The target was a putative adenylate kinase from Gammaproteobacteria, possibly a single domain of it. The site combined hydrophobic side chains on helices and strands with polar loops and charged edges.

Target sequence: MVIFLAGTHGVGKTFLGKPAAESTGCRYATASSLIRDELGGMQNWEDNKRTKNVNGNQEALVAAVFRIVENDDVTLVLDGHFVLRNESGGVVSLPSDIYRRLGLSSVILIESPAPVVASRLKERGTPQSIEDISELAEAELRRAECVCKEIGIPLTKLVSPSKEQLLSALQEAGGPRNW

Starting binder, a 70-residue minibinder: DDEEEAKIIEVMDAVLNEFGYDNEDLRRIFSELLYMYRNGELTFVEAILIAFFFAGYFDDEDDEYYGGKV

Backbone model:
């Protein structure tokens, strides 16, 4: 079972999502952490980066992604997003078939007020205007709504949630058997 | 398919923007993925899915630490 924890950068997904998932016995992951774990640890990848052996690495990466996508033994809270920005500032979405292939059972979307997000991004050294933050947040919501409707899964939107509110949403989404 | 290929490139460009266009390893991996798609070794959905997983591959997990000001 995969619960997709969505939201743009700066809304607090990692801060809220990781503790809530751990409290409920779910696995919390980003796509990057999943692929790193699948490849047997960071040492193999660090060595390959230094030797620049690209061909063997890419086949192993493709195989690892397919093993991750096909694994459904553990309830996974997958931290991610529906939209990206390109270099020109345009909003880019992924095809909905990607989310179907990931096997999502539900989406929890976290939002925060744009001034709060702006403050967090400024502290991270990646400042963005309130206008840009608002545009991306609206695009994220609209894309999440579109994908959830198209693939037939529930969408739960949380605005500035507490840890307890996120925990409750995870339990409603059909969280782990070992509550 | 030209429309599929254009979408793969669009997604790869957005991923590069998020993690920096100067990431030489990511650009090299994406070039190989596009080649595999063109040769029929990957389907459209497979190419996009792998690019999505690479969205954070070169990101350091230490970045989650500074998100704690919420």
């Amino acid at each position: 079972m995969v619960i997709f924890l969505a939201g743009t950068h700066g809304v607090g997904k990692t801060f809220l999502g990781k503790p809530a998932a751990e409290s409920t016995g779910c696995r919390y992951a980003t796509a990057s952490s999943l692929i790193r774990d699948e490849l047997g640890g960071m040492q193999n990848w660090e060595d390959n980066k230094r030797t620049k052996n690209v061909n063997g690495n890419q086949e192993a990466l493709v195989a690892a992604v397919f093993r991750i996508v096909e694994n459904d033994d553990v309830t996974l809270v997958l931290d991610g997003h529906f939209v990206l920005r390109n270099e020109s500032g345009g909003v880019v979405s992924l095809p909905s078939d990607i989310y179907r292939r990931l096997g999502l059972s539900s989406v929890i979307l976290i939002e925060s007020p744009a001034p709060v997000v702006a403050s967090r991004l400024k502290e991270r050294g990646t400042p963005q205007s309130i206008e840009d933050i608002s545009e991306l947040a609206e695009a994220e919501l609209r894309r999440a709504e579109c994908v959830c409707k198209e693939i037939g899964i529930p969408l739960t939107k949380l605005v500035s949630p507490s840890k307890e509110q996120l925990l409750s949403a995870l339990q409603e989404a059909g969280g782990p058997r070992n509550w | 398919d030209d429309e599929e290929e254009a979408k793969i490139i669009e997604v790869m460009d957005a991923v590069l923007n998020e993690f920096g266009y100067d990431n030489e390893d990511l650009r090299r991996i994406f070039s190989e993925l596009l080649y595999m798609y063109r040769n029929g070794e990957l389907t459209f959905v497979e190419a996009i899915l792998i690019a999505f997983f690479f969205a954070g591959y070169f990101d350091d997990e230490d970045d989650e630490y500074y998100g704690g000001k919420v």

At the start, the binder's first helix lay along target L84, N86 and V92, while its third helix reached target A31, L94 and I98. Below, target residues are labelled as such, and all others belong to the binder. Every structure and binding outcome here was computed, and none was measured.

## Mutant 1: G68P and K69R

In the binder's tail, G68 grazed target F15 and K69 had no lasting contact. Modelled with the target, the G68P/K69R mutant seemed no different as a binder, and neither mutation was kept. Both new residues lacked stable partners, suggesting that these positions contributed little.

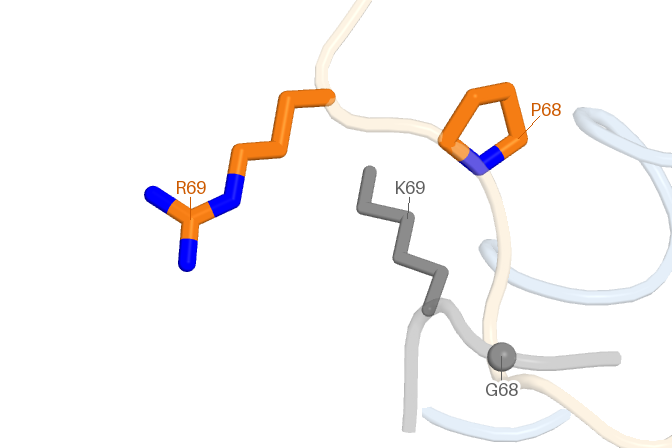
G68P and K69R, with the old binder overlaid on the new pose; old side chains are gray, new ones orange and target residues blue, though none is near enough to appear here. Here and below, any dashes link polar atoms that lie close in one sampled model; a bond that most other predictions lack is treated as absent in the text.

## Mutant 2: A51I, D63E and K69N

A51 and D63, in the third helix, and K69, in the tail, all lacked steady target contacts. Predicted binding under A51I, D63E and K69N was greatly improved, making this the best design so far.

The new residues made no steady contacts either, but the pose shifted: V45 gained target I98, and F52 gained target A31 and L78. The larger I51 may have altered the binder's own packing, though no single mutation could be credited.

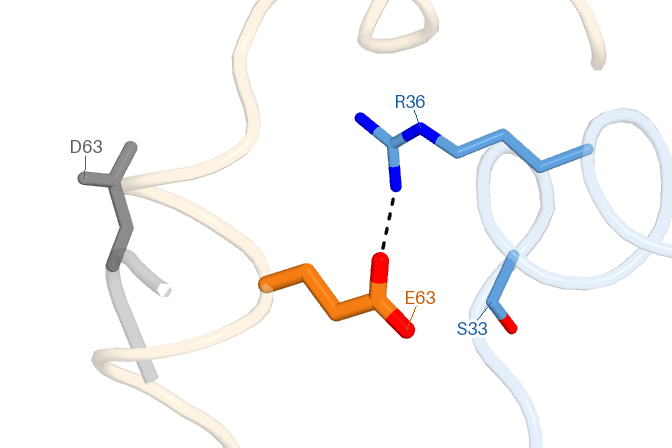
D63E near target S33 and R36, with the old binder overlaid on the new pose.

## Mutant 3: E32R and D60E

E32, in the second helix, lay against target V54 and Q58, and D60, in the third, brushed target R36. In the E32R/D60E mutant, predicted recognition of the target was far poorer than in the best design so far, and both mutations were dropped. No reliable pose emerged, so contacts could not distinguish the effect of reversing a charge from that of lengthening an acid.

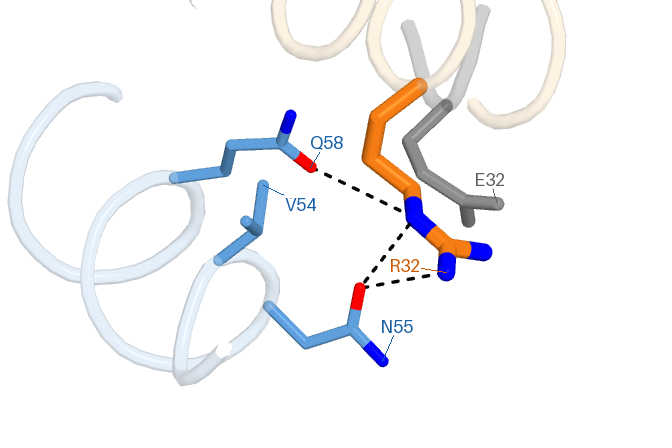
E32R with target V54, N55 and Q58.

## Mutant 4: V11I, E18Q and I50L

In the first helix, V11 touched target L94 and E18 hydrogen-bonded to target H9; in the third, I50 met target L61, V62 and V65. The modelled V11I/E18Q/I50L mutant appeared to be a weaker binder and was set aside.

I11 kept its partner, but Q18 lost the hydrogen bond and L50 lost target L61. Either loss could have mattered, since the neutral amide gave up a charge and leucine branches differently from isoleucine.

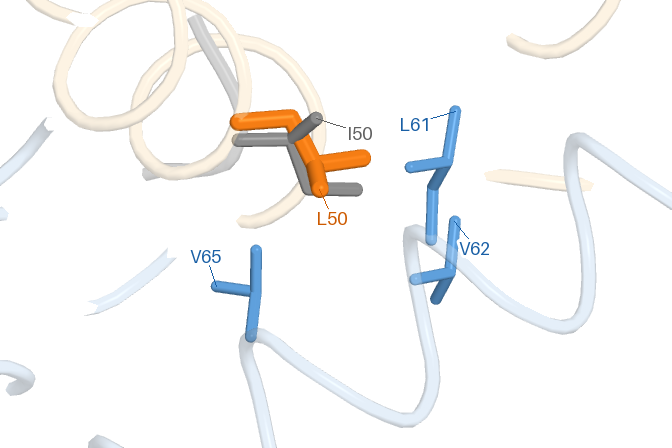
I50L with target L61, V62 and V65.

## Mutant 5: V11I and A55I

V11 rested on target L94, while A55, in the third helix, had no regular partner. Binding under V11I and A55I was predicted to improve, and this became the best design so far.

I11 stayed on target L94, and I55 now reached target L84. Elsewhere, D25 gained a salt bridge to target K49. Larger aliphatic groups probably filled space beside the target's leucines, although their separate effects were unresolved.

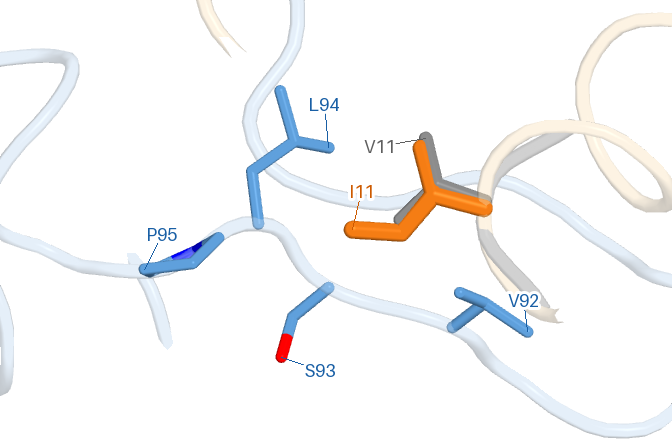
V11I with target V92, S93, L94 and P95.

## Mutant 6: V45I and F52Q

In the third helix, V45 touched target D97 and I98, and F52 sat among target F4, A31, L78, L94, I98 and L102. In the V45I/F52Q mutant, computed recognition exceeded that of the best design so far, and both mutations were carried forward.

The pose shifted, and I45 added target P95. Q52 retained much of the hydrophobic packing while hydrogen-bonding to target Y99 and the backbone of target H81. Burying an amide is usually costly, but these polar partners plausibly compensated. The gain belonged to the pair of mutations.

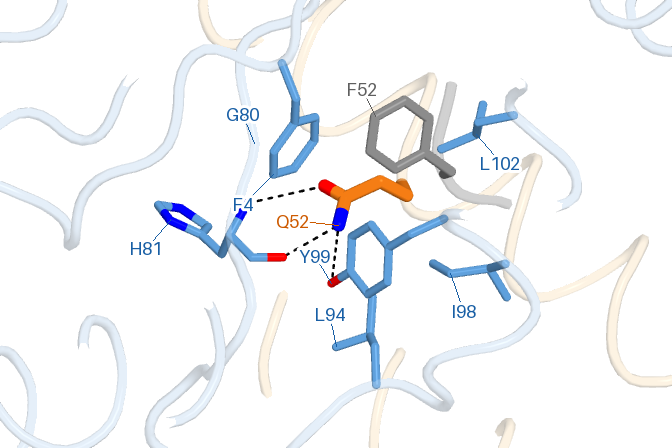
F52Q with target F4, H81, L94, I98, Y99 and L102.

## Mutant 7: I50L and V70Q

I50 now lay against target V62 and F66, while the terminal V70 had no steady partner. The I50L/V70Q mutant, modelled in the complex, seemed a much weaker binder and was discarded.

L50 added target V65 and Q70 touched target F15, while I29 lost target L61 and I45 lost target P95. As in mutant 4, leucine may have disturbed the surrounding fit, which shows why a new contact need not mean an improvement.

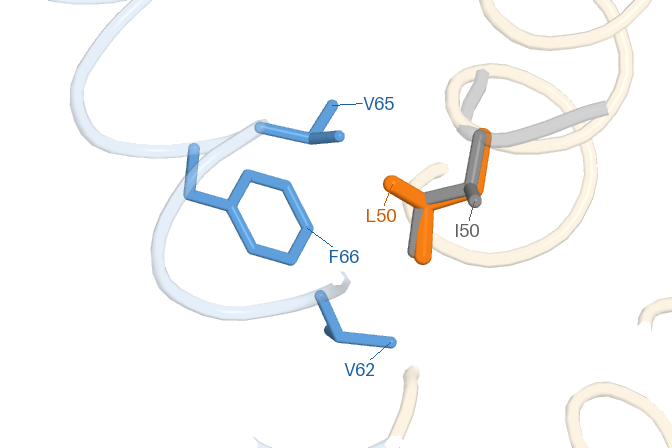
I50L with target V62, V65 and F66.

## Mutant 8: E32R, T43D and D60E

E32 touched target Q58, and the loop residue T43 had no steady contact. D60 lay against target T30 and S32 and hydrogen-bonded to the backbone of target A31 and S32. Predicted binding under E32R, T43D and D60E was severely impaired, and none was retained.

R32 formed a salt bridge with target E59, as did D43 with target R101. However, the pose moved, E60 lost the bond to target A31, and E18 left target H81. The new charge pairs apparently could not offset the altered fit. This result and mutant 3 cast suspicion on E32R and D60E without separating them.

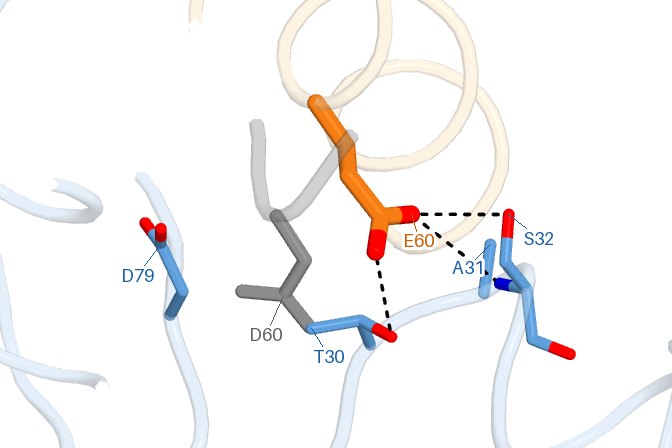
D60E with target T30, A31, S32 and D79.

## Mutant 9: E10D and E18P

In the first helix, E10 leaned on target V92, while E18 touched target H9 and hydrogen-bonded to target H81. In the E10D/E18P mutant, predicted recognition fell far below that of the best design so far, which stayed in place.

In a shifted pose, D10 traded its packing for a hydrogen bond to target N86, and P18 lost both histidines. Proline lacks a backbone NH and a polar side chain, so it may have distorted the helix as well as removing an interaction.

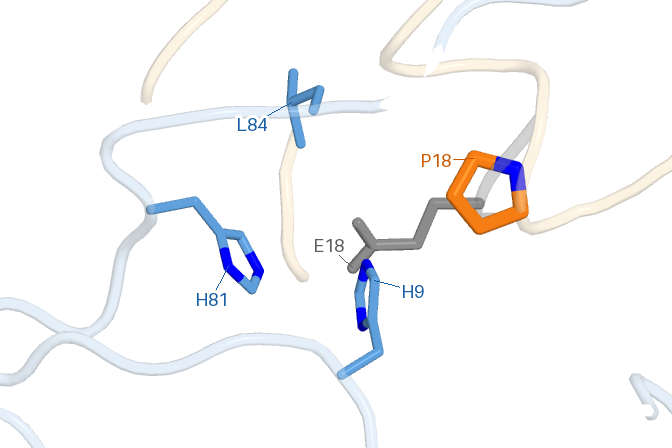
E18P with target H9, H81 and L84.

## Mutant 10: R28E and V70Q

R28, in the second helix, only skimmed target Q58, and V70 had no stable contact. The modelled R28E/V70Q mutant seemed about as good a binder, and was not adopted.

E28 merely grazed target V54 and Q58, and Q70 found no steady partner, so both positions looked peripheral. The tolerance of V70Q here pointed to I50L as the likelier problem in mutant 7.

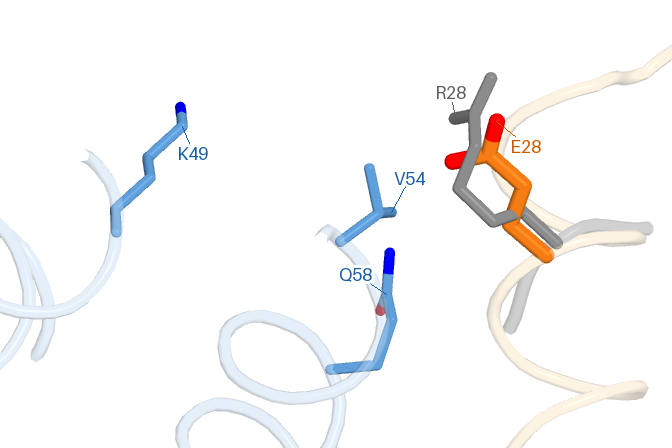
R28E with target K49, V54 and Q58.

## Mutant 11: N17R, L49I and D62E

N17, in the first helix, hydrogen-bonded to the backbone of target R85 and N86. In the third, L49 touched target R101 and L102, and D62 had no lasting partner. Binding under N17R, L49I and D62E was predicted to be impaired, so all were dropped.

The pose shifted, with I49 adding target F66 and I98 and E62 forming a salt bridge to target R124. R17, however, lost its bond to target R85 and brought a positive charge close to that arginine. This repulsion may have outweighed the gains.

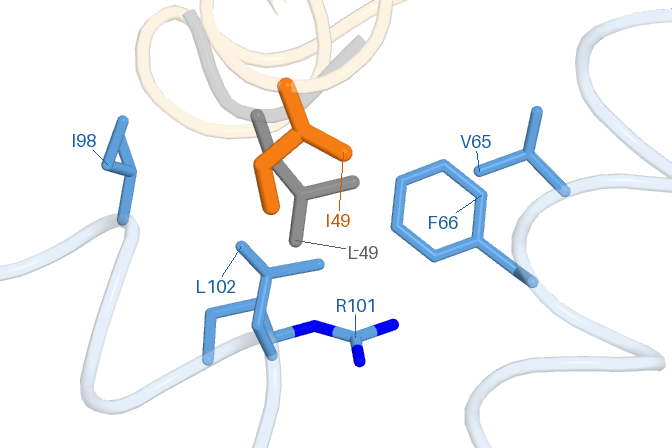
L49I with target V65, F66, I98, R101 and L102.

## Mutant 12: E64Q and Y65F

Late in the third helix, E64 lightly touched target T14, and Y65 had no consistent contact. In the E64Q/Y65F mutant, computed recognition roughly matched that of the best design so far, which was retained. Q64 had no steady partner, while F65 lay against target R124. Neither the acid's charge nor the tyrosine's hydroxyl seemed important.

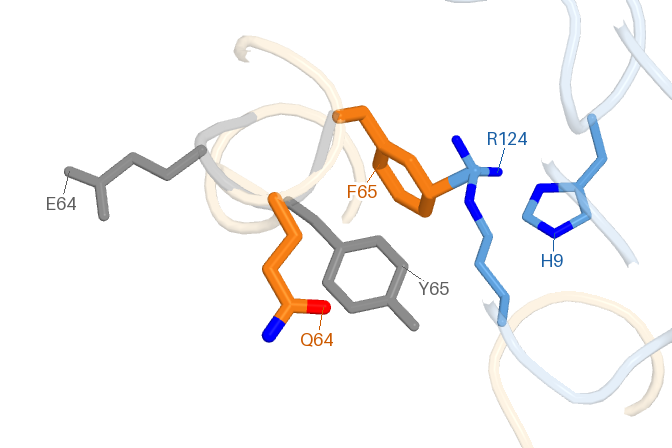
E64Q and Y65F with target H9 and R124.

## Mutant 13: I11K and R28V

I11 packed against target L94, whereas R28 just brushed target Q58. Modelled with the target, the I11K/R28V mutant seemed a far weaker binder and was rejected.

Its pose could not be placed with confidence. Since position 28 had tolerated glutamate, the likelier cause was a charged lysine facing a hydrophobic leucine, although valine could also have destabilized the second helix.

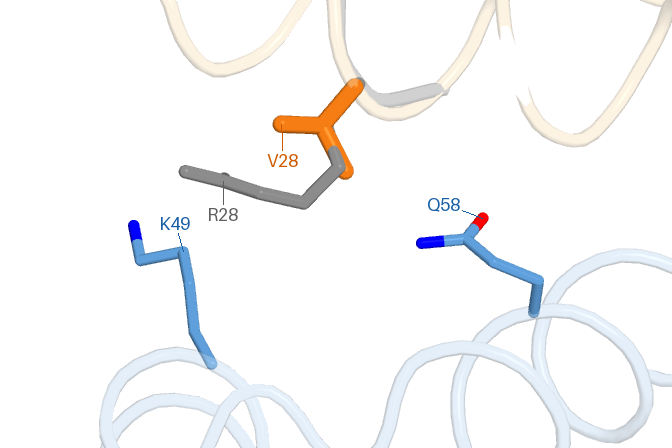
R28V with target K49 and Q58, the mutant overlaid on the earlier design's pose.

## Mutant 14: E61D and Y66R

Toward the end of the third helix, E61 formed a salt bridge with target R36, and Y66 grazed target G12 and R120. Predicted binding under E61D and Y66R was essentially preserved, and the best design so far stood.

The shorter D61 lost the salt bridge, while R66 met target T14. Either that bridge was worth little or the changes offset each other.

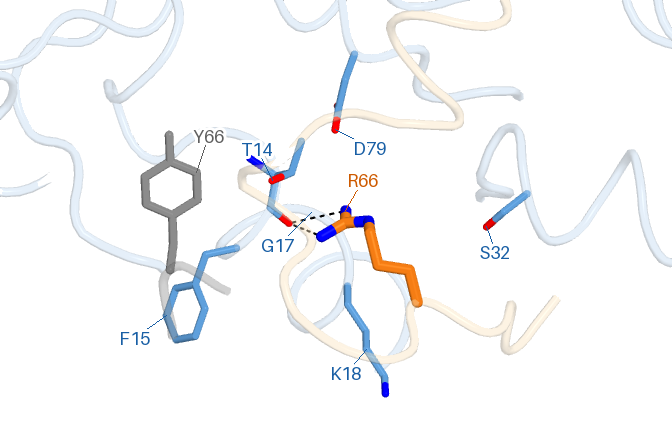
Y66R with target T14, F15 and K18, the old binder overlaid on the new pose.

## Mutant 15: D13K, I50L and D60E

D13, in the first helix, sat near the like-charged target E87. I50 touched target V62 and F66, and D60 bonded to the backbone of target A31 and S32. In the D13K/I50L/D60E mutant, predicted recognition was poorer than in the best design so far, and none was kept.

K13 removed the repulsion but gained no partner. L50 added target V65 and E60 kept the backbone bonds, yet K7 lost its bond to target S93 and I45 lost target P95. Local contacts did not explain the decline, but every mutant containing I50L or D60E had fared worse.

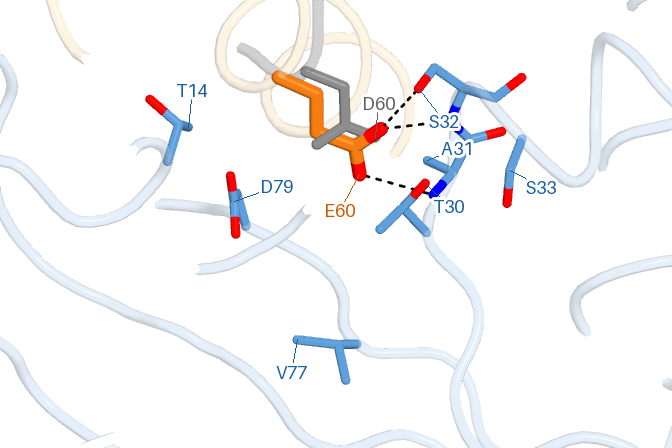
D60E with target T30, A31, S32 and D79.

## Mutant 16: F53R and E63R

In the third helix, F53 nestled among target A31, I35, V65 and I68, and E63 touched target T14. The modelled F53R/E63R mutant appeared to bind far more weakly and was discarded.

No trustworthy pose was found. Arginine in a hydrophobic pocket must shed water without a compensating partner, making F53R a plausible cause, though the charge reversal at position 63 could have contributed.

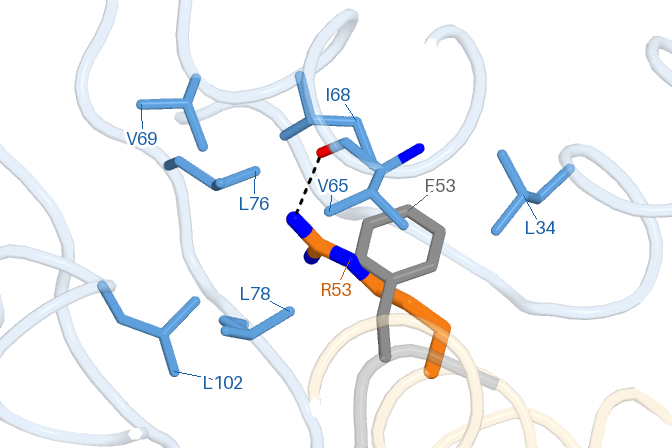
F53R with target L34, V65, I68, V69, L78 and L102.

## Mutant 17: L33A and E46Q

L33, in the second helix, made glancing contact with target V62, and E46, in the third, lay against target F66. Predicted binding under L33A and E46Q was impaired, and neither was kept.

Q46 still touched target F66, while A33 had no steady contact. These small changes explained little; trimming the leucine may have weakened the binder's own packing.

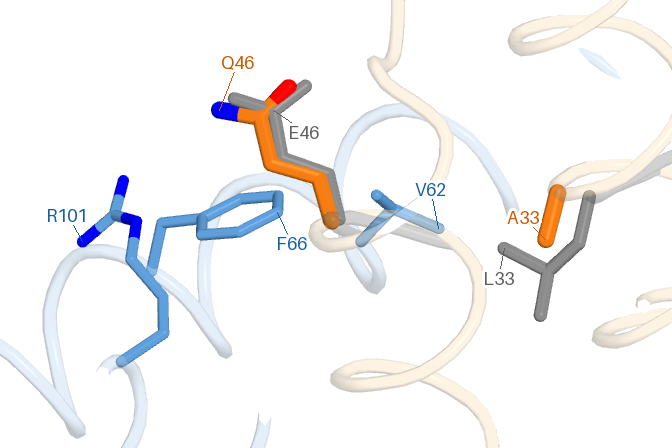
L33A and E46Q with target V62, F66 and R101.

## What the predictions favored

The best design overall was mutant 6, which carried V11I, V45I, A51I, F52Q, A55I, D63E and K69N. It had a confidently modelled interface and was predicted to bind far better than the start.

Final binder: DDEEEAKIIEIMDAVLNEFGYDNEDLRRIFSELLYMYRNGELTFIEAILIIQFFIGYFDDEDEEYYGGNV

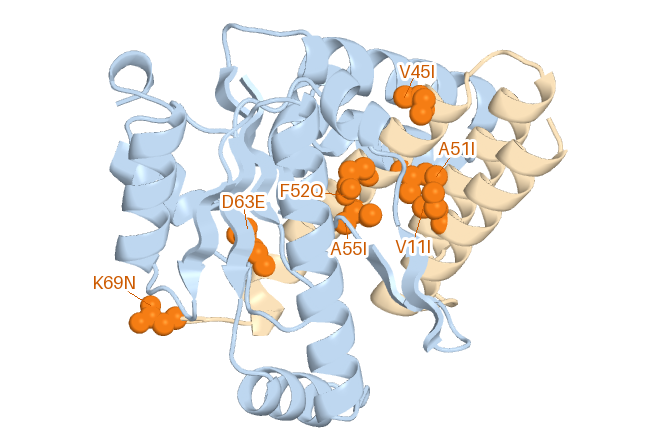
The final complex, with the target pale blue, the binder pale orange and side chains differing from the start shown as orange spheres.

The predictions favored a hydrophobic interface centered on the third helix. Aliphatic I45, I48 and L49, with I11 from the first helix, covered the patch formed by target L94, P95, I98 and L102. I50 and the aromatic F53 and F54 covered the target helix bearing L61, V62, V65 and F66, while I55 rested on target H81.

Polar side chains were favored where they had suitable partners: the amide of Q52 with target H81 and Y99, N17 with the backbone of target R85 and N86, E18 with target H81, and the short acid D60 with the backbone of target A31 and S32. The tail and positions 28, 61 and 64 to 66 appeared more tolerant.

The predictions argued against positive charges at positions 11, 17, 32 and 53, proline at 18, leucine at 50 and glutamate at 60, although each was tested only alongside other mutations. Above all, they favored preserving hydrophobic fit and well-placed hydrogen bonds over adding salt bridges at the edges.